A site that mixes exposed hydrocarbon with charged side chains poses a double problem: a binder has to cover the greasy surface without stranding the charges away from water or a partner. The target here, a STAS/SEC14 domain-containing protein from Comamonadaceae, offered such a site along an N-terminal strand and a neighbouring helix. Every structure was predicted, and every verdict on binding was computed from those models rather than measured.

Target sequence: MSFDIAVHDEAQLTRVAVTGRVTLGQLASLMQVLQVDSRAWPHEFVLLDFSGIEDRFPATEKELLGHVARCRLLGRRVTVRWPADAPHA

Starting nanobody (VHH) sequence: EVQLVESGGGLVQAGGSLGLSCSASGLVSSILFTGWYRQAPGKQREFVARITSSGSINYADTVKGRFTISRDNAKNTVYLQMNSLKPEDTAVYYCSSFDRYGELYWGQGTLVTVSS

Co-folded model of the target and the binder:
């Protein structure tokens, strides 16, 4: 299946929205793309908005992805928003 | 596997226009988005434009209003129309595609030189 990405230049942050089906590996690889893209972003703050992702990941994988994102977007203050927890697998 | 080939680079006078093409071959149905990047001598590679499979488009601020990205799905080709060119646009232009397996592909690049 697939996912989509949209980059929104908002008043005080850049919001990167990801929607659809995605693996942790695809999200990690996407950080390589954003590393280059972000060089021109005007804001210190970046929101990686994954709330529209259909997939769910364990807390340890979410922490790993957060670390990867902060390393790739060094010099930015990165927040990752995950989908609300669901009671199913 | 995806293979990308850029074409259309060349020498152009400031204020002029140039169109670049990025032809994709191989497993092209797996491509989620394609972007254009550029690298001037002594500088880091920078983002220029992206178009996604859903048709969403983003541009770098430095090219907005002057450059247009588009796609022809029948030809598996993404275009970058560059208008009102400036000497600062001189660079090797690369296309890059990201597929649904998380693989990132790059073309070999095409040189654009804008003379004053």
């Amino acid at each position: 299946m697939s996912f989509d990405i949209a980059v929104h230049d908002e008043a005080q942050l850049t919001r990167v929205a990801v929607t659809g089906r995605v693996t942790l590996g695809q999200l990690a690889s996407l950080m390589q793309v954003l590393q280059v893209d972000s060089r021109a972003w005007p804001h210190e703050f970046v929101l990686l908005d994954f709330s529209g992702i259909e997939d769910r990941f364990p807390a340890t994988e979410k922490e790993l992805l957060g670390h990867v994102a902060r390393c790739r977007l060094l010099g930015r203050r990165v927040t990752v928003r995950w989908p609300a927890d669901a009671p199913h697998a | 596997e995806v293979q990308l080939v850029e074409s259309g680079g060349g020498l152009v006078q400031a204020g002029g226009s140039l169109g670049l093409s990025c032809s994709a071959s191989g497993l092209v149905s797996s491509i989620l988005f394609t972007g254009w990047y550029r690298q001037a001598p002594g500088k880091q590679r920078e983002f220029v434009a992206r178009i996604t499979s859903s048709g969403s488009i983003n541009y770098a601020d430095t090219v907005k209003g002057r450059f247009t990205i588009s796609r022809d799905n029948a030809k598996n080709t993404v275009y970058l129309q560059m208008n009102s060119l400036k000497p600062e646009d001189t660079a090797v232009y690369y296309c890059s595609s990201f597929d649904r397996y998380g693989e990132l592909y790059w073309g070999q690049g095409t040189l654009v030189t804008v003379s004053s």

Numbering runs sequentially along each chain, not by an antibody scheme. In the starting model, binder L32, F33, F98 and L104 covered target F3, I5, L30 and V33. Binder T52 and S54 hydrogen-bonded to target D4, while binder Y37 and R50 engaged target D37.

Trial 1 made the substitutions L32P in CDR1 and S54L in CDR2, replacing a leucine that lay against target F3 and a serine bonded to target D4. The variant was predicted to bind more tightly and became the running best. P32 only grazed the target, but L54 lay along target S2, F3 and D4, and CDR3 gained contacts with target Q26 and Q32. Wider coverage of the strand may have outweighed the lost hydrogen bond, though neither substitution was tested alone.

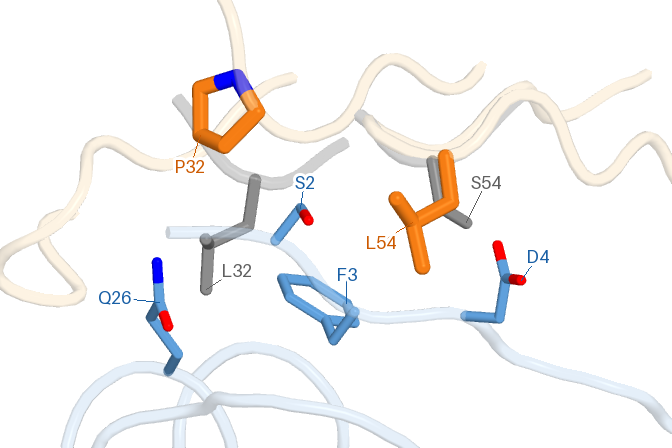
L32P and S54L near target S2, F3, D4 and Q26, with old side chains gray, new ones orange and target residues blue. The close-ups each come from a single predicted structure, whose polar contacts are dashed; the discussion ignores those that don't recur across predictions.

Trial 2 combined S56H in CDR2 with S96Q in CDR3. S56 had hydrogen-bonded to target D4, and S96 had brushed target V33. The pair was expected to hurt and was dropped. Q96 rested against V33, but H56 hardly reached the strand, and binder L54 lost target S2 and F3. A small hydroxyl probably suited the D4 carboxylate better than a bulky ring.

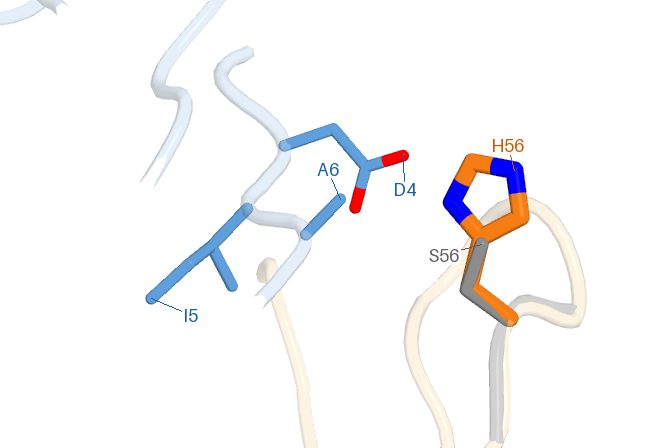
S56H beside target D4, I5 and A6.

In trial 3, R50Y replaced the CDR2 arginine salt-bridged to target D37, and R100K changed a CDR3 residue skimming target T23 and Q26. Predicted binding was far weaker, and the running best stood. No reliable pose emerged, so the new contacts were unknown, but a neutral tyrosine could not have balanced the charge on D37.

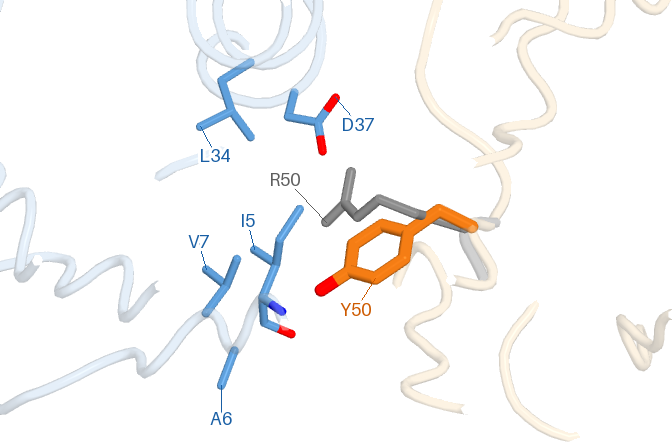
R50Y with target I5, A6, V7, L34 and D37.

Trial 4 altered adjacent CDR3 residues through D99L and R100Q. The backbone of D99 had hydrogen-bonded to target Q26, while R100 sat at the rim. This variant was predicted to bind more weakly and was set aside. L99 lacked the hydrogen bond, and Q100 remained peripheral. Because that bond came from the main chain, its loss suggested a change in loop shape.

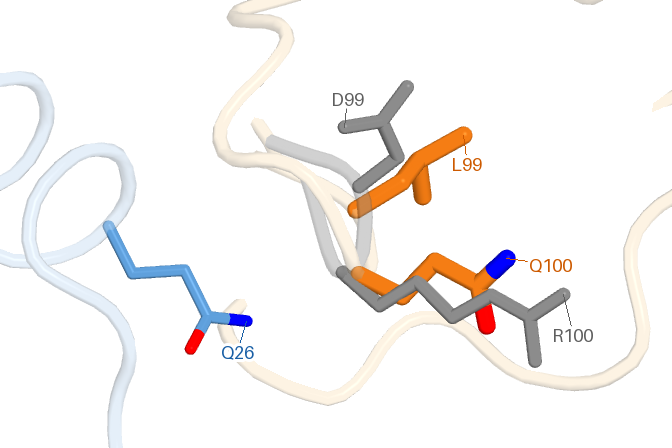
D99L and R100Q near target Q26.

Trial 5 introduced F33W in CDR1, where phenylalanine met target V33, and N58R in CDR2, where asparagine lightly touched target I5 and V7. Predicted binding was about the same, and neither was kept. W33 spread across target I5, L30, V33, L34 and D37, and R58 formed a salt bridge with target D9. The pose shifted, however, costing the framework its hydrogen bond to target D37 and its hold on target R39. Gains and losses apparently cancelled.

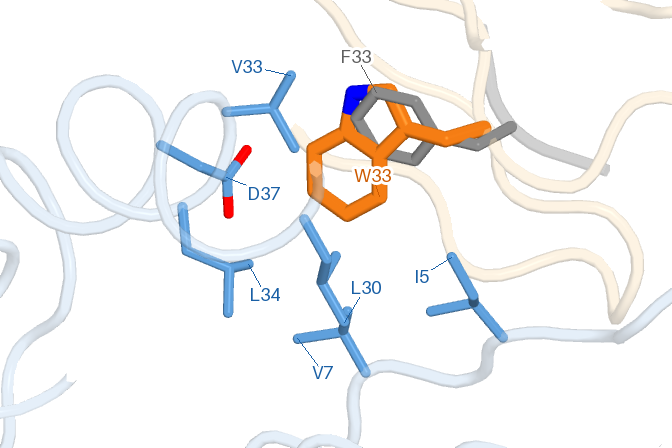
F33W among target I5, V7, L30, V33, L34 and D37.

Trial 6 paired R50K with S56T, changing the partners of target D37 and D4 respectively. Together they were expected to hurt badly and were discarded. The complex could not be modelled with confidence. Lysine retained the positive charge, so arginine's reach and forked hydrogen-bonding group may have mattered, although threonine's added methyl could also have interfered.

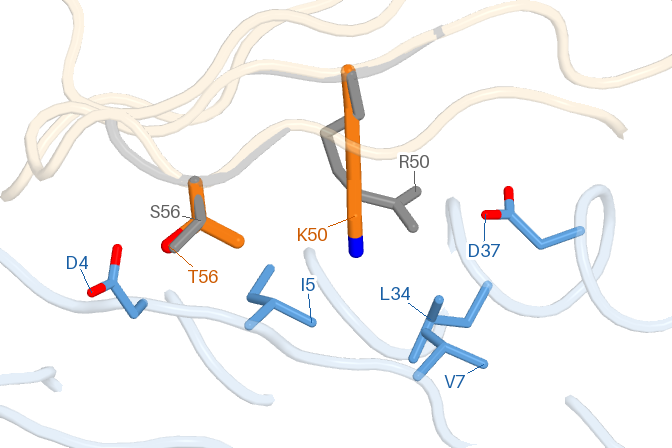
R50K and S56T with target D4, I5, V7, L34 and D37.

Two glycines changed in trial 7, through G55S in CDR2 and G102L in CDR3. G55 had lain just within reach of target D4, and the backbone of G102 had bonded to target S29. The variant was predicted to bind far more weakly and went no further. Its placement was uncertain. A leucine may have crowded the close approach to the helix, or either loop may have needed glycine's backbone freedom.

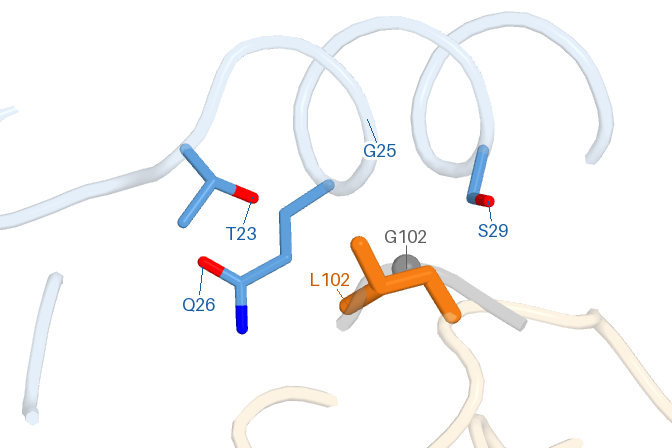
G102L near target T23, G25, Q26 and S29.

Trial 8 made L54G and L104W. L54 had covered target S2, F3 and D4, while L104 in CDR3 leaned on target Q32 and V33. Much weaker binding was predicted, so both leucines stayed. With no trustworthy pose, lost strand coverage and excess bulk against the helix were both plausible causes.

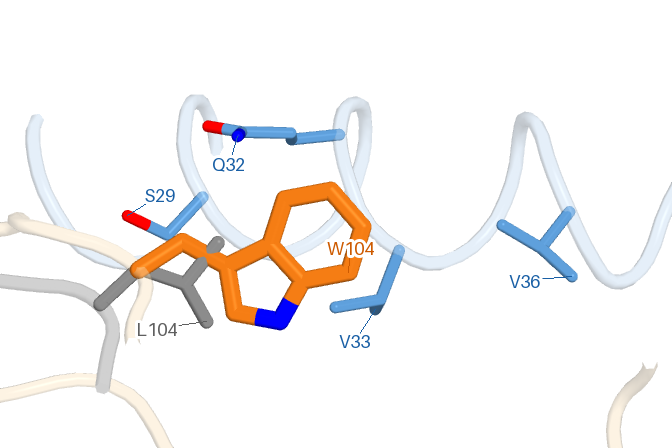
L104W beside target S29, Q32, V33 and V36.

In trial 9, R50S and L54F replaced the arginine paired with target D37 and the leucine on the target's strand. These substitutions were expected to hurt severely and were not adopted. The model settled on no dependable arrangement. Tyrosine, lysine and serine at position 50 had now shared this outcome, which pointed to a need for arginine, although each had a companion substitution.

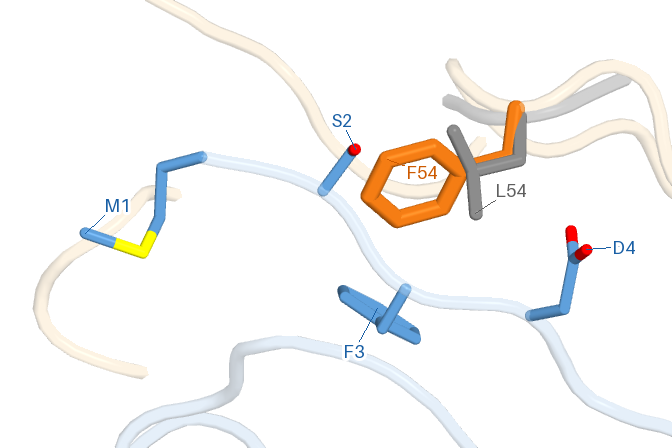
L54F next to target M1, S2, F3 and D4.

Trial 10 combined T52V in CDR2 with Y101K in CDR3. T52 had hydrogen-bonded to target D4, and Y101 had only skirted target T23 and G25. The pair was expected to help, and both entered the running best. V52 nestled against target F3, D4 and I5, while K101 stayed as marginal as the tyrosine. Valine's packing may have compensated for the missing hydroxyl, but the contacts did not reveal what lysine contributed.

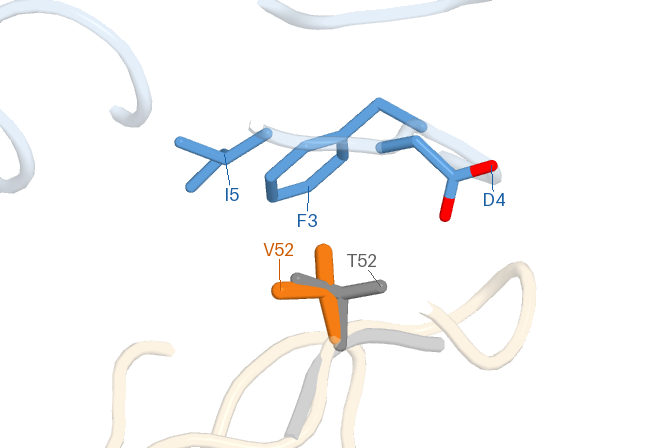
T52V with target F3, D4 and I5.

Trial 11 applied G55S and S56L to the CDR2 turn. G55 had scarcely met target D4, whereas S56 had bonded to it through both backbone and side chain. The variant was predicted to bind more weakly, leaving the running best unchanged. S55 added little, and L56 lay against target D4 and A6 without those bonds. As with histidine earlier, the likely cost was depriving the carboxylate of a polar partner.

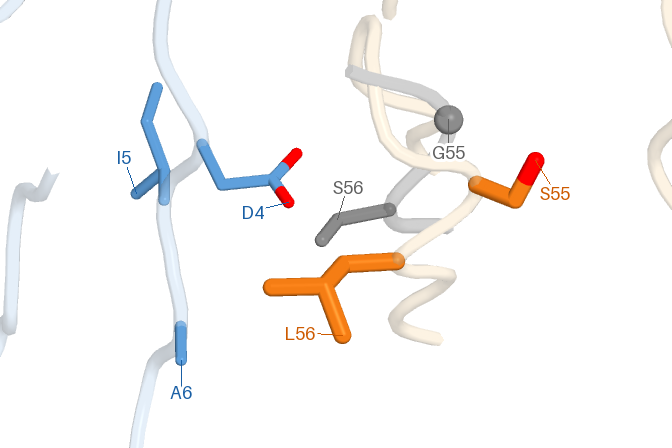
G55S and S56L beside target D4, I5 and A6.

Trial 12 tested S53F and R100H. S53 in CDR2 had hydrogen-bonded to the backbone of target F3, and the backbone of R100 to target Q26. Predicted binding weakened, and the pair was dropped. H100 preserved its bond, but F53 found no stable contact, and binder F33 lost target I5. The phenylalanine seemed the likelier cause, having surrendered a bond without burying its ring against the target.

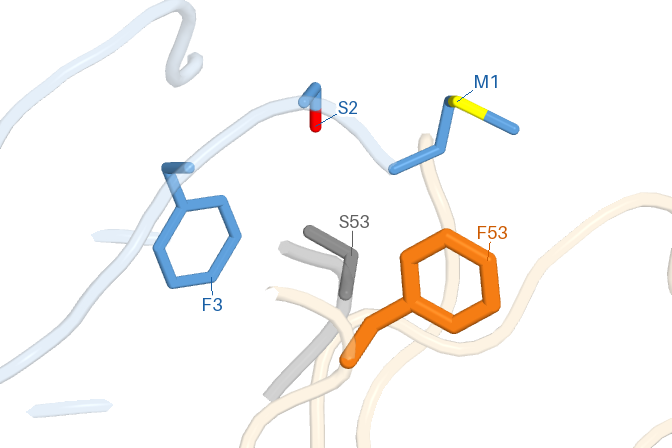
S53F near target M1, S2 and F3.

In trial 13, P32R and S53D replaced a proline that by then rested on target F3 and the serine bonded to that residue's backbone. The change was expected to hurt and was not retained. R32 merely brushed target M1, and D53 made only faint contact with the target's first residues. Charged groups probably made poor neighbours for the F3 ring.

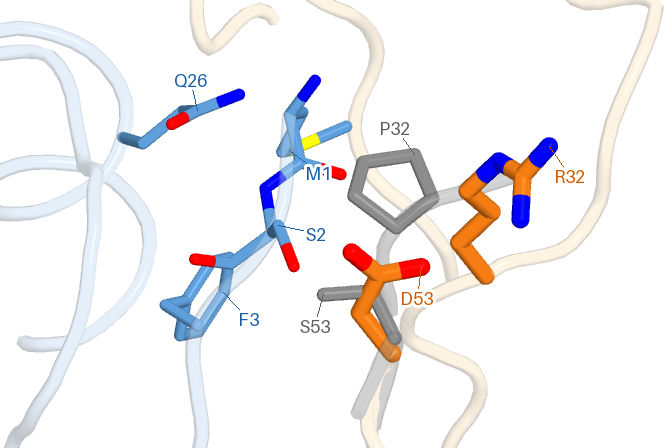
P32R and S53D with target M1, S2, F3 and Q26.

Trial 14 brought S96I and L104D into CDR3, where S96 had grazed target V33 and L104 had covered target Q32 and V33. The variant was predicted to bind far more weakly and was discarded. I96 reached target V33 and V36, but the pose moved and framework contacts with target V36, D37 and R39 were lost, despite new packing elsewhere. D104 still lay on V33, plausibly paying to shed water against a side chain that could offer nothing to its charge.

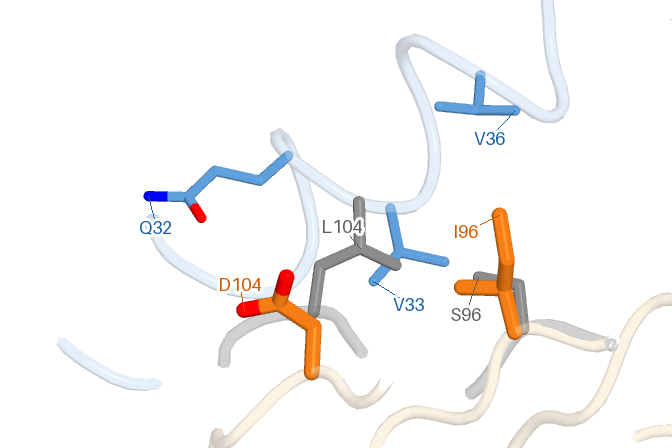
S96I and L104D beside target Q32, V33 and V36.

Trial 15 made P32I and V52T, the latter restoring the starting residue. P32 had contacted target F3, and V52 target F3, D4 and I5. Tighter binding was predicted, and this became the running best. I32 kept the F3 contact and T52 regained its bond to D4. Binder F33 picked up target F3 and L30, and binder N58 bonded to the backbone of target V7, although binder S53 lost its bond. Isoleucine may have seated the hydrophobic cluster better. Since opposite swaps at position 52 had each accompanied a gain, no preference there was established.

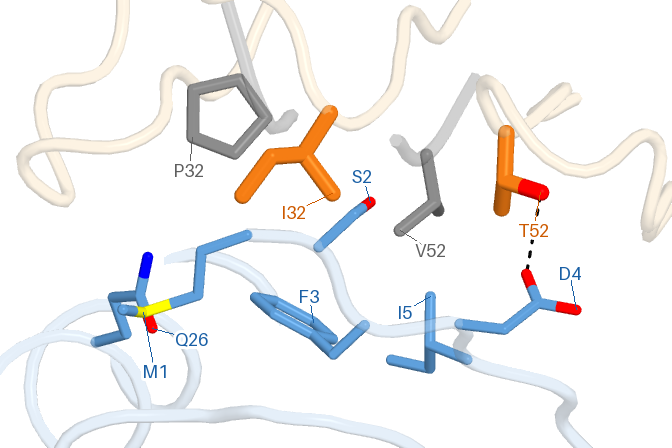
P32I and V52T with target M1, S2, F3, D4, I5 and Q26.

Trial 16 joined N58Y to F98L. N58 had bonded to target V7, and F98 in CDR3 had spanned target F3, S29, L30 and V33. The substitutions were expected to hurt greatly and were left behind. Y58 touched V7 without the hydrogen bond, while L98 only just reached F3 and S29. Leucine was probably too small to bridge strand and helix as the ring had.

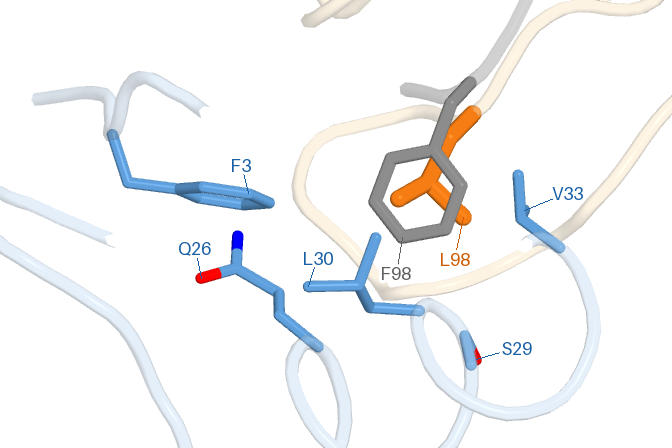
F98L among target F3, Q26, S29, L30 and V33.

Trial 17 made N58T and R100K, at residues hydrogen-bonded to target V7 and Q26 respectively. Predicted binding was essentially unchanged, and the running best stood. T58 largely let go of V7, while K100 kept the backbone bond. This tolerance suggested that F98L in trial 16 and R50Y in trial 3 had been the more damaging substitutions.

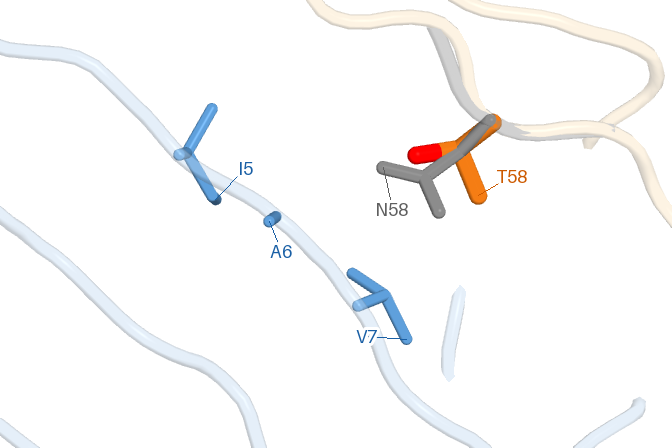
N58T near target I5, A6 and V7.

The overall best was the design from trial 15. It differed from the start by L32I, S54L and Y101K, and was predicted to bind far more tightly, with a confidently modelled interface.

Final sequence: EVQLVESGGGLVQAGGSLGLSCSASGLVSSIIFTGWYRQAPGKQREFVARITSLGSINYADTVKGRFTISRDNAKNTVYLQMNSLKPEDTAVYYCSSFDRKGELYWGQGTLVTVSS

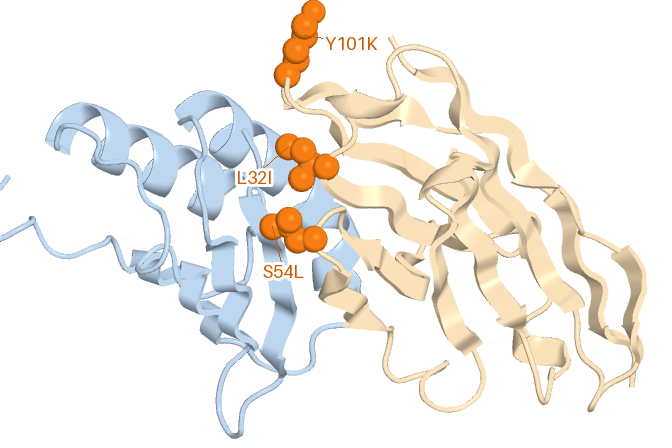
The final complex, with the target pale blue, the binder pale orange and the side chains from L32I, S54L and Y101K as orange spheres.

The predictions favored a hydrophobic centre over target F3, I5, L30 and V33, supplied by aromatic binder residues at 33 and 98 and aliphatic ones at 32 and 104. Around it, they favored specific partners for the acids: binder R50 and Y37 for target D37, and a small hydroxyl at binder 56 for target D4, with leucine at 54 and threonine or valine at 52 alongside. Binder Q44 and R45 held target R39, and the binder backbone at 100 and 102 held target Q26 and S29. Binder positions 58 and 100 allowed some variation. Because substitutions always came in pairs, the cautions remained inferences: the models argued against replacing R50, shrinking F98, enlarging S53, S56 or G102, putting charge at 32 or 104, and adding contacts at the expense of the framework's hold on the target helix.